# Nanobody mutants against a bacterial response regulatory domain-containing protein

Target sequence: MKRIIILNEDLETQMRMYLALSTRYKVEIAEDEAMLMRMIRRKKPRLIFLDGEYSGYAREGKSITKTVRKIKKKYNELHVIAVLNSHANKETNSDHVLYHPVNEKDVRDAVQSLLELSPLTF

Starting nanobody, numbered sequentially along the chain: QVQLVESGGGLVQPGGSLRLSCVDSRSISSGYFKNWYRQAPGKERELVAALSWDDLALYADSVKGRFTISRDNAKNTVYLQMRDLKPEDTAVYYCNLFNVGSSGGQPWGQGTQVTVSS

Computed backbone of the complex, before any changes:
């Protein structure tokens, strides 16, 4: 099964994503950015979720946009979905954007569009 | 190696009830999510219910309102109470633990067969 890693600190959001994806994908949760980066290197996921409310983005010099840029530069074929609180924060350079509160259909559809229907990337 | 042991399956008539049990020789309460899956012949394994470390429960739409996941820490056991069973619930049922930090996949047990037929 294709591997998906979720960087998210909210238990209910974690469970909804897990319920939506776990039947077709190997889903894992990273507790912080350092763990996420180690998991990307070691497990070579096909897709990751980055939550815009991740507490590490509140620190100086940190943002979801910088994290996406760093990841895409090093892992250009890794798909990135950002999950944001509002459309006001929509400039992330991610492959897709979802908005809180997430629902299972939107999570499933976003992943399927990136992993099952796009064998070629432009 | 960790062994999860499922039990409580059987043959029941439509509308009947069963309670499945899953016992872990280690502490079942250490799992971040405690899960029940099922697999019918020729189908993919599917998640049926999940229970968090904080007792937040989520269910697949097909079983919501009929199935209840619970735990008993004193017995190192997680349960799946199944009510109003339907032929579509016929499957082998498996339990599994999920932990954060990516310790890798847990091995599957043998499962317990549930058959709903007249």
């Amino acid at each position: 099964m294709k591997r998906i890693i979720i960087l998210n600190e909210d238990l209910e959001t974690q469970m909804r994503m897990y319920l939506a994806l776990s039947t077709r994908y190997k889903v894992e949760i990273a507790e912080d950015e350092a763990m996420l980066m180690r998991m990307i290197r070691r497990k070579k996921p096909r897709l990751i979720f980055l939550d815009g409310e991740y507490s590490g983005y509140a620190r100086e010099g940190k943002s979801i946009t910088k994290t996406v840029r760093k990841i895409k530069k090093k892992y250009n074929e890794l798909h990135v979905i950002a999950v944001l609180n509002s459309h006001a924060n929509k400039e992330t350079n991610s492959d897709h954007v979802l908005y809180h509160p997430v629902n299972e259909k939107d999570v499933r559809d976003a992943v399927q569009s990136l992993l099952e229907l796009s064998p070629l990337t432009f | 190696q960790v062994q999860l042991v499922e039990s409580g399956g059987g043959l029941v008539q439509p509308g009947g009830s069963l309670r499945l049990s899953c016992v872990d020789s280690r502490s079942i309460s250490s799992g971040y999510f405690k899960n029940w899956y099922r697999q019918a012949p020729g189908k993919e394994r599917e998640l049926v219910a999940a229970l968090s470390w904080d007792d937040l429960a989520l269910y697949a739409d097909s079983v919501k309102g009929r199935f209840t996941i619970s735990r008993d820490n004193a017995k190192n056991t997680v349960y799946l109470q199944m009510r109003d069973l339907k032929p579509e619930d016929t499957a082998v049922y498996y339990c599994n633990l999920f932990n954060v930090g990516s310790s890798g996949g847990q091995p599957w047990g043998q499962g317990t067969q549930v058959t709903v037929s007249s």

All structures and outcomes described here are computed, and none comes from an experiment.

## L51W and S52W

The calculation disfavors this pair of CDR2 swaps relative to the starting design. Originally, binder S52 packs against L11 and M15 on a target helix, while binder L51 only grazes M15. The mutant cannot be placed reliably on the target. Two indole rings may be too much bulk here, although their effects cannot be separated.

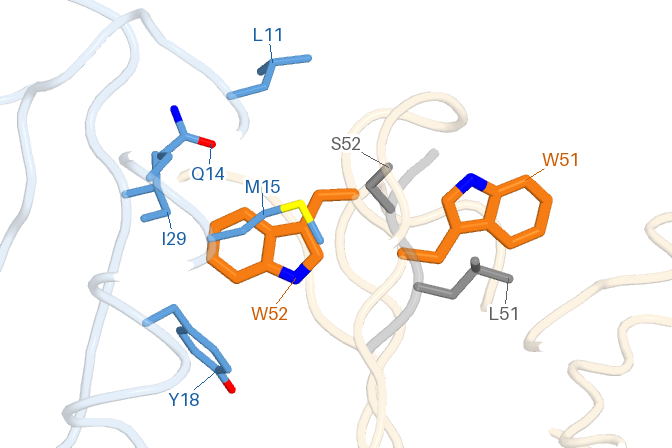
S52W and L51W near target L11, Q14, M15 and Y18, with old side chains in gray, new ones in orange and target residues in blue. These views use one predicted model apiece and draw its polar contacts as dashes; the text goes by what most predictions agree on, which may be fewer bonds.

## S52I and S102F

The predicted effect is strongly negative. Isoleucine puts a branched side chain where the small serine meets target L11 and M15. In CDR3, phenylalanine replaces a serine at the fringe of the target's charged E28 and K43. No dependable binding mode emerges, possibly because of crowding at the first site or a hydrophobic ring among charges at the second.

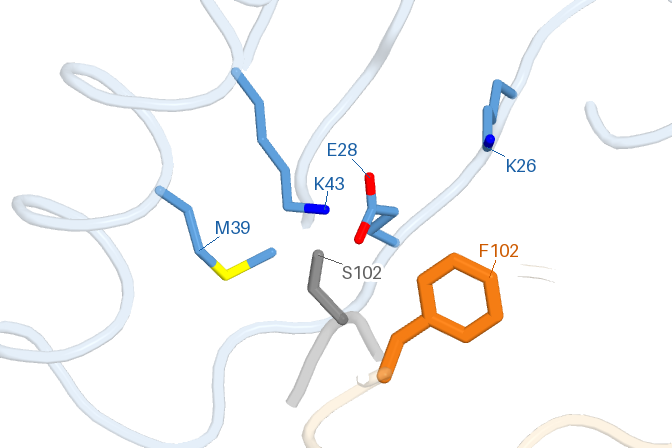
S102F, laid onto the earlier design's pose, with target K26, E28, M39 and K43.

## L56I and G101Q

Together, these swaps are predicted to impair binding. Binder L56 in CDR2 lies against target L11, E12 and M15, and G101 in CDR3 lightly touches target I29 and M35. Isoleucine keeps the hydrophobic character but branches closer to the backbone, while glutamine adds a long polar side chain. The mutant's position is uncertain, so contacts cannot show which change matters.

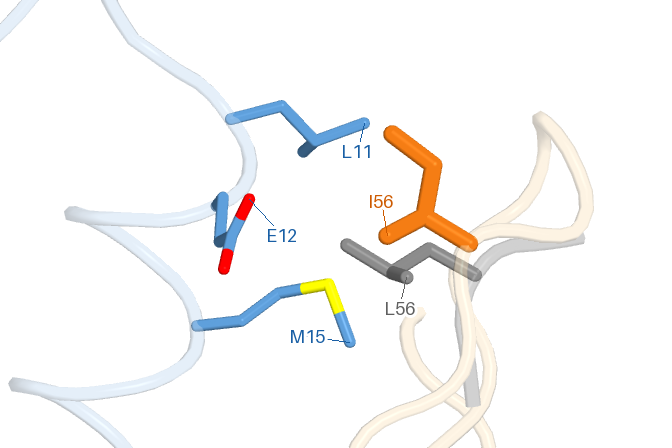
L56I beside target L11, E12 and M15.

## S52W and Y59Q

This mutant is computed to be highly unfavorable. Tryptophan again replaces the serine facing target L11 and M15, this time alongside the loss of a CDR2 tyrosine that just reaches target L19. The model finds no convincing pose. Both mutants carrying S52W fare poorly, which suggests limited room at binder position 52.

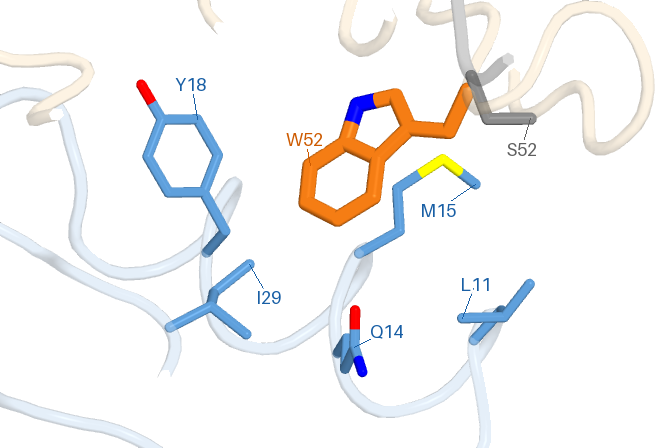
S52W with target L11, Q14, M15, Y18 and I29.

## D54S and G101T

The predicted effect of the pair is negative. Neither original residue makes much contact: binder D54 in CDR2 brushes target L11, and G101 brushes target I29 and M35. The swaps remove a charge from one loop and restrict backbone freedom in the other. With no reliable model of the complex, the cause remains open.

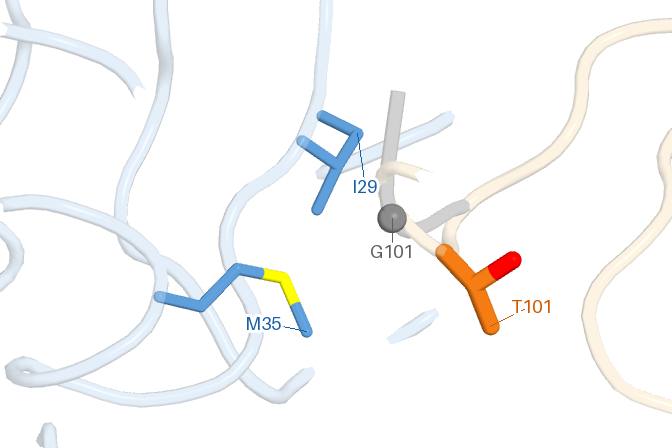
G101T near target I29 and M35.

## L51F and S52K

These swaps are strongly disfavored by the calculation. Phenylalanine enlarges a binder residue that has little contact with target M15, and lysine brings length and positive charge to the serine's place against target L11 and M15. The mutant has no well-defined pose. Burying a charge against such nonpolar side chains would plausibly be costly.

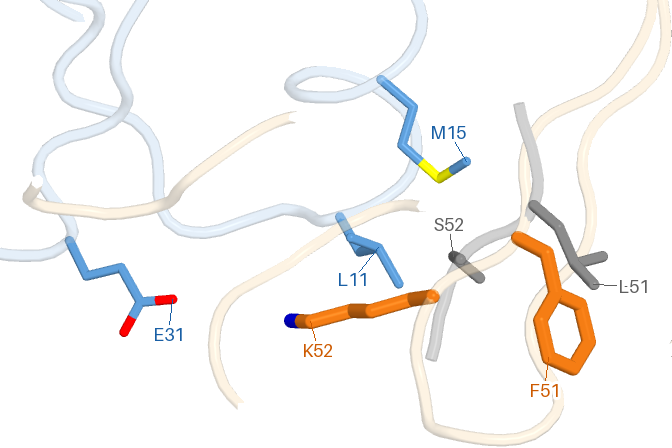
S52K and L51F with target L11, M15 and E31.

## N35Y and S52L

Binding is predicted to be impaired. Binder N35 in CDR1 both packs against and hydrogen-bonds to target Y18, an arrangement that the much larger tyrosine is unlikely to reproduce. Leucine matches target L11 and M15 in hydrophobicity but needs more space than serine. The model cannot settle on a binding mode, and either swap could be responsible.

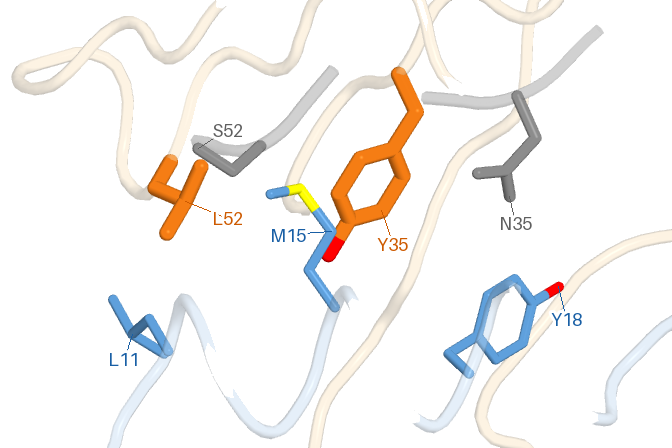
S52L and N35Y beside target L11, M15 and Y18.

## L58M and S102D

This combination is predicted to improve binding. Binder L58 in CDR2 packs against target M15 and R16; methionine keeps both contacts and also reaches E12. Its flexible, unbranched chain may follow the helix surface more closely. At binder position 102, serine skims target E28 and K43, whereas aspartate skims only E28, so the contacts show no clear benefit there. Neither swap is isolated, and both are carried forward in the best design so far.

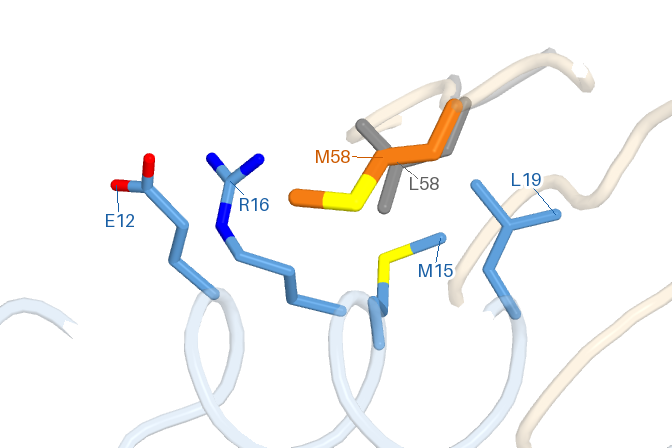
L58M with target E12, M15, R16 and L19.

## L56G and Y59E

Against the best design so far, the predicted effect is strongly negative. Glycine removes the binder side chain that covers target L11, E12 and M15. Glutamate replaces a tyrosine in slight contact with target L19 and E104, potentially bringing like charges together. Lost packing and repulsion are both plausible explanations, but the mutant's pose is too uncertain to confirm either.

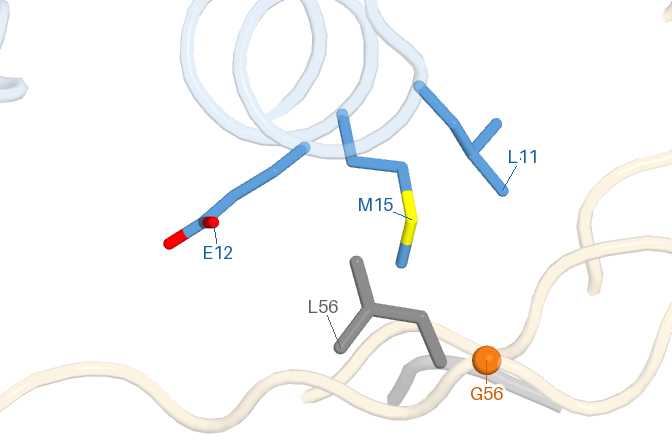
L56G next to target L11, E12 and M15.

## W53L and A57Q

The calculation disfavors these CDR2 swaps by a wide margin. Binder W53 touches target L11 only lightly, and leucine makes no consistent contact. At binder position 57, glutamine grazes target M15 just as alanine does. Such small differences do not explain the outcome; the original residues may help to shape the loop.

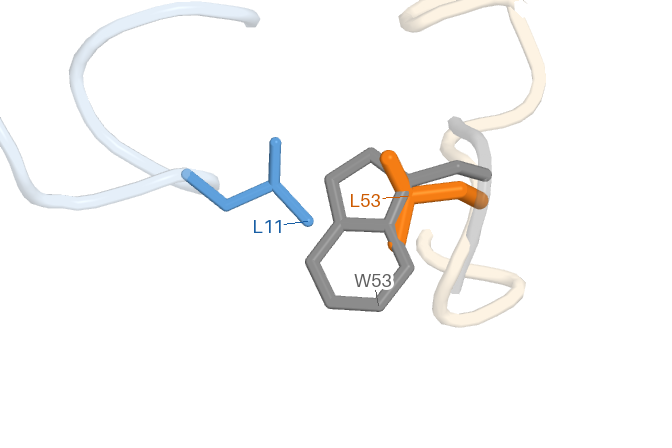
W53L near target L11.

## A57R and M58F

This mutant is computed to be unfavorable. Arginine loses the alanine's faint contact with target M15. Phenylalanine keeps target R16 but trades the methionine's E12 and M15 for L19 and E104.

Elsewhere, binder F33 gains packing on target L11 and binder A50 on target L19. Target Y18, however, loses its packing with binder N35 and L47 and its hydrogen bond with binder Y37. The new contacts apparently do not compensate for a looser hold on this tyrosine.

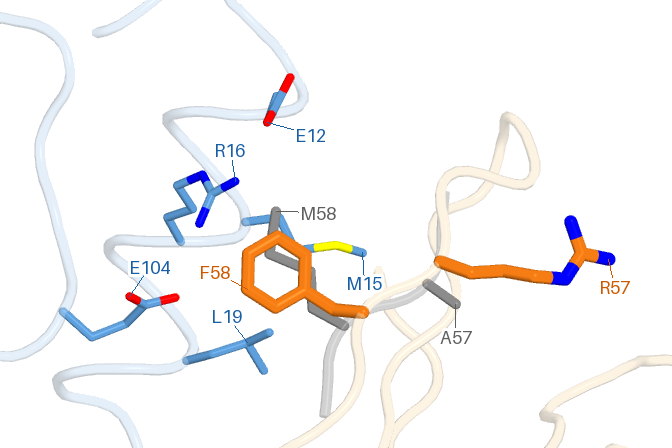
M58F and A57R with target E12, M15, R16, L19 and E104.

## W53S and M58L

A large negative effect is predicted. Serine gives up the tryptophan's light touch on target L11, and the restored leucine contacts target M15 and R16 without reaching E12. Binder F33 and D54 gain packing on target L11, but binder Y32 no longer packs on target Q14, and binder N35 loses both its packing and its hydrogen bond with target Y18. Both mutants lacking W53 are strongly disfavored, consistent with a structural role, though each carries a second swap.

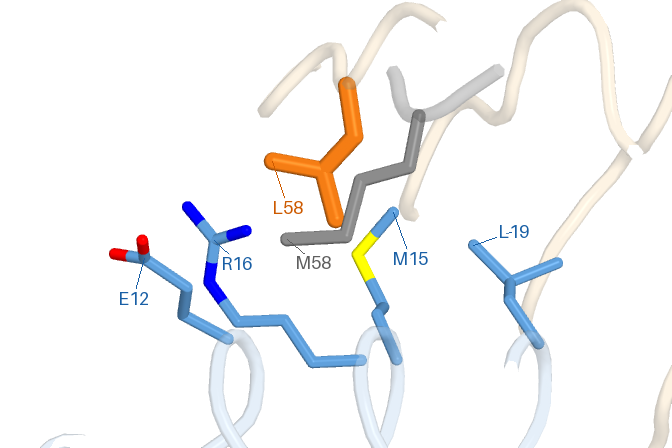
M58L beside target E12, M15, R16 and L19.

## M58H and S103Y

The pair is predicted to impair binding severely. Histidine puts a rigid, polar ring where methionine lies along target E12, M15 and R16. In CDR3, tyrosine replaces a serine at the edge of target K26, E28 and K43. No trustworthy pose results, so a poor fit at either site is only an inference.

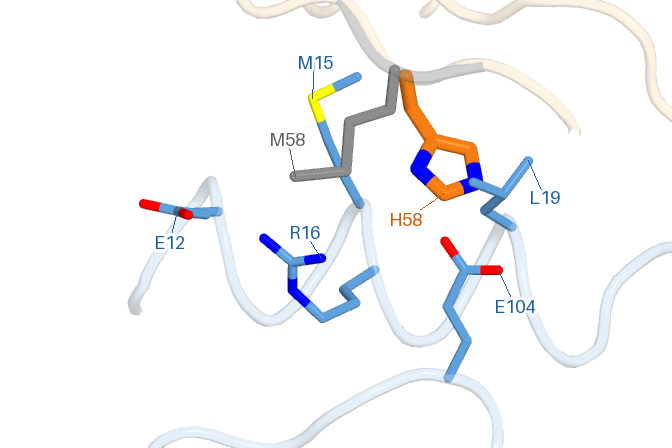
M58H, laid onto the earlier design's pose, with target E12, M15, R16, L19 and E104.

## S52G and S103Y

This mutant is heavily disfavored by the calculation, and its placement on the target is unresolved. Glycine removes the serine side chain from target L11 and M15 and may loosen CDR2. Tyrosine again adds bulk beside target K26, E28 and K43. Because S103Y also appears in the preceding mutant, the outcome cannot be assigned to glycine alone.

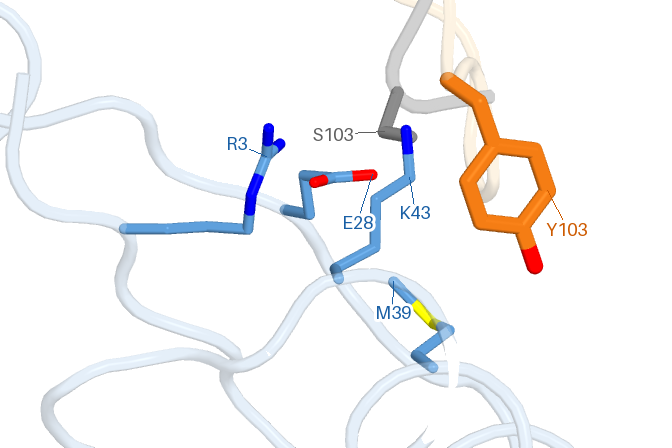
S103Y with target R3, E28, M39 and K43.

## S52A and M58L

The computed effect is unfavorable. Alanine preserves the serine's packing against target L11 and M15, and the complex remains well defined, suggesting that a side chain of this size fits. Leucine again falls short of target E12, and binder V100 in CDR3 loses its packing on target I29. These losses may account for the result, with an unknown contribution from the missing serine hydroxyl.

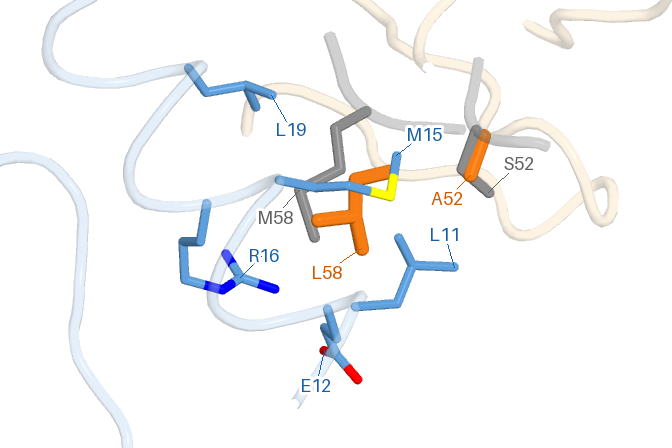
M58L and S52A with target L11, E12, M15, R16 and L19.

## F98D and G101T

The calculation favors these CDR3 swaps. Binder F98 packs against target Y18 and the strand residues V27, E28 and I29; aspartate exchanges that broad contact for a hydrogen bond to Y18. Binder G101 makes a backbone hydrogen bond with target I29, whereas threonine packs against target M35.

Binder V100 now packs on target Y18, perhaps using space freed by the ring. Binder F33 gains packing on target L11, and framework L47 gains a backbone hydrogen bond to target T23, while binder Y32 loses its contacts with target L11 and Q14. G101T is disfavored in the earlier pairing with D54S, so its value may depend on context. Both swaps are carried forward.

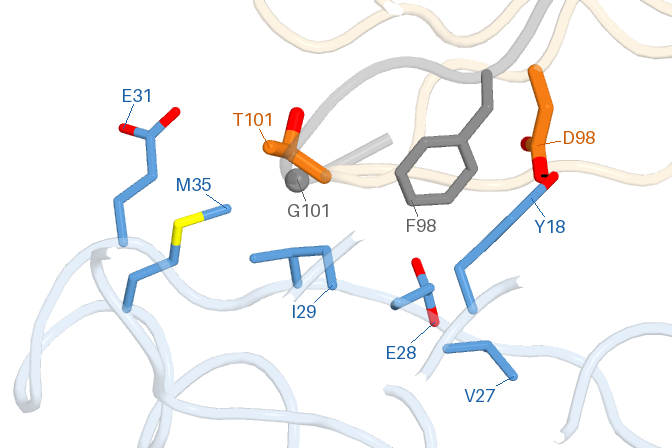
F98D and G101T with target Y18, V27, E28, I29, E31 and M35.

## S52A and D98E

Relative to the updated design, this mutant is computed to be very unfavorable. Alanine again retains packing on target L11 and M15. Glutamate keeps the aspartate's charge but loses its hydrogen bond to target Y18, making only a glancing contact. The extra methylene probably misplaces the carboxylate, although S52A may share the cost.

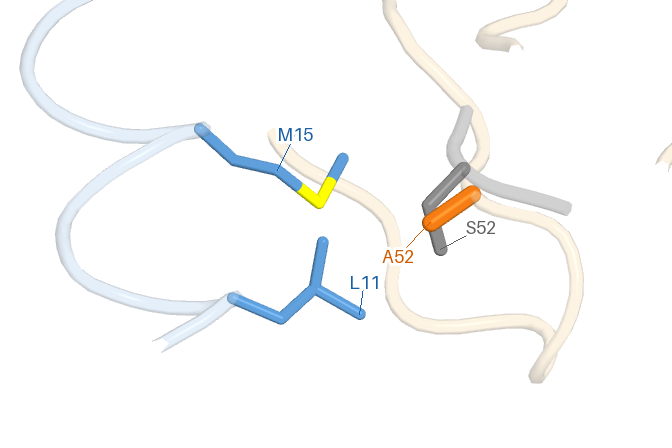
S52A beside target L11 and M15.

## M58W and Y59W

The predicted effect of the two tryptophans is negative. Binder W58 leaves the methionine's site on target E12, M15 and R16, instead packing on L19 and hydrogen-bonding to E104. Binder W59 loses the tyrosine's slight contact with target L19.

Binder Y32 regains contacts with target L11 and Q14, but binder F33 loses L11, and binder N35 and L47 stop packing on target Y18. As in the M58F mutant, a large ring at position 58 accompanies reduced packing around Y18, suggesting that it shifts the nanobody.

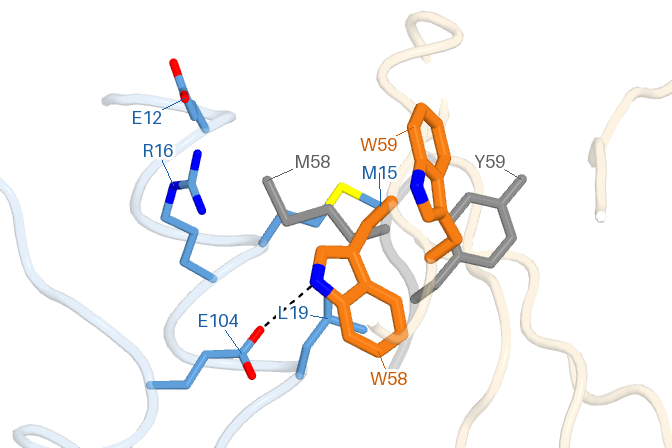
M58W and Y59W with target E12, M15, R16, L19 and E104.

## D54E and G105S

These swaps are predicted to improve binding. Binder D54 only brushes target L11, whereas glutamate packs against it, presumably through its longer aliphatic stem. In CDR3, serine makes light contact with target K26 where glycine has no consistent partner, and the neighboring binder G104 gains a backbone hydrogen bond to K26. Either loop may contribute, and both swaps are kept.

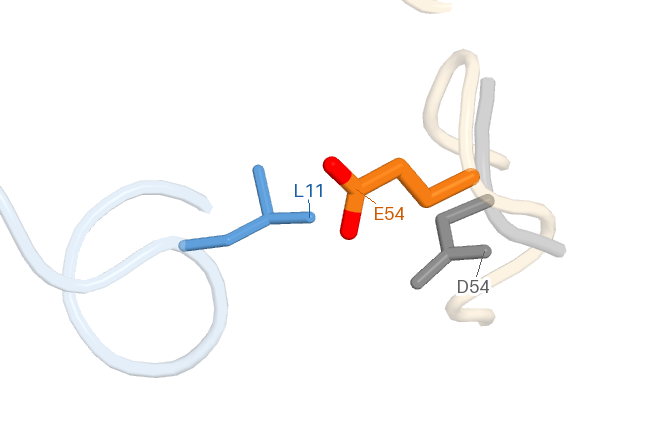
D54E next to target L11.

## Final design and the target's preferences

The best design overall carries D54E, L58M, F98D, G101T, S102D and G105S. It is strongly favored over the starting nanobody by the calculation, and its interface is predicted with confidence.

Final sequence: QVQLVESGGGLVQPGGSLRLSCVDSRSISSGYFKNWYRQAPGKERELVAALSWEDLAMYADSVKGRFTISRDNAKNTVYLQMRDLKPEDTAVYYCNLDNVTDSGSQPWGQGTQVTVSS

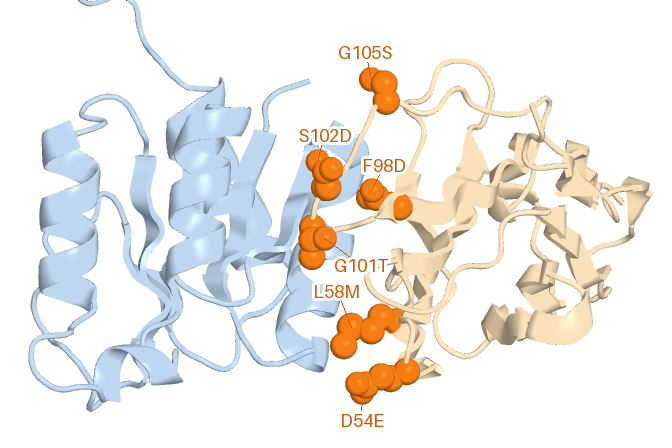
The final complex, with the target in pale blue, the binder in pale orange and side chains that differ from the start as orange spheres.

On the target helix bearing L11 and M15, the predictions favor close, largely nonpolar packing from binder F33, W53, L56 and the stem of E54. They favor a small serine at binder position 52 and a flexible methionine at 58, which spans target E12, M15 and R16. Target Y18 takes both hydrogen bonds and packing: the short polar binder residues N35 and D98 supply the bonds, while F33, L47 and V100 surround the ring.

Along the target strand, the modelled CDR3 uses compact residues and backbone hydrogen bonds, with binder V100, S103 and G104 bonding to target I29, E28 and K26, respectively. Binder T101 packs on target M35. Salt bridges join binder E44 to target R24 and binder D102 to target K43, although like charges remain close between binder D102 and target E28 and between binder D61 and target E104.

Since every mutant carries two swaps, preferences at single positions are inferences. Within that limit, the predictions argue against bulk at binder position 52, rings at 58, 102 or 103, replacing W53 or L56, and lengthening D98. They favor designs that add contacts while keeping target Y18 well packed and hydrogen-bonded.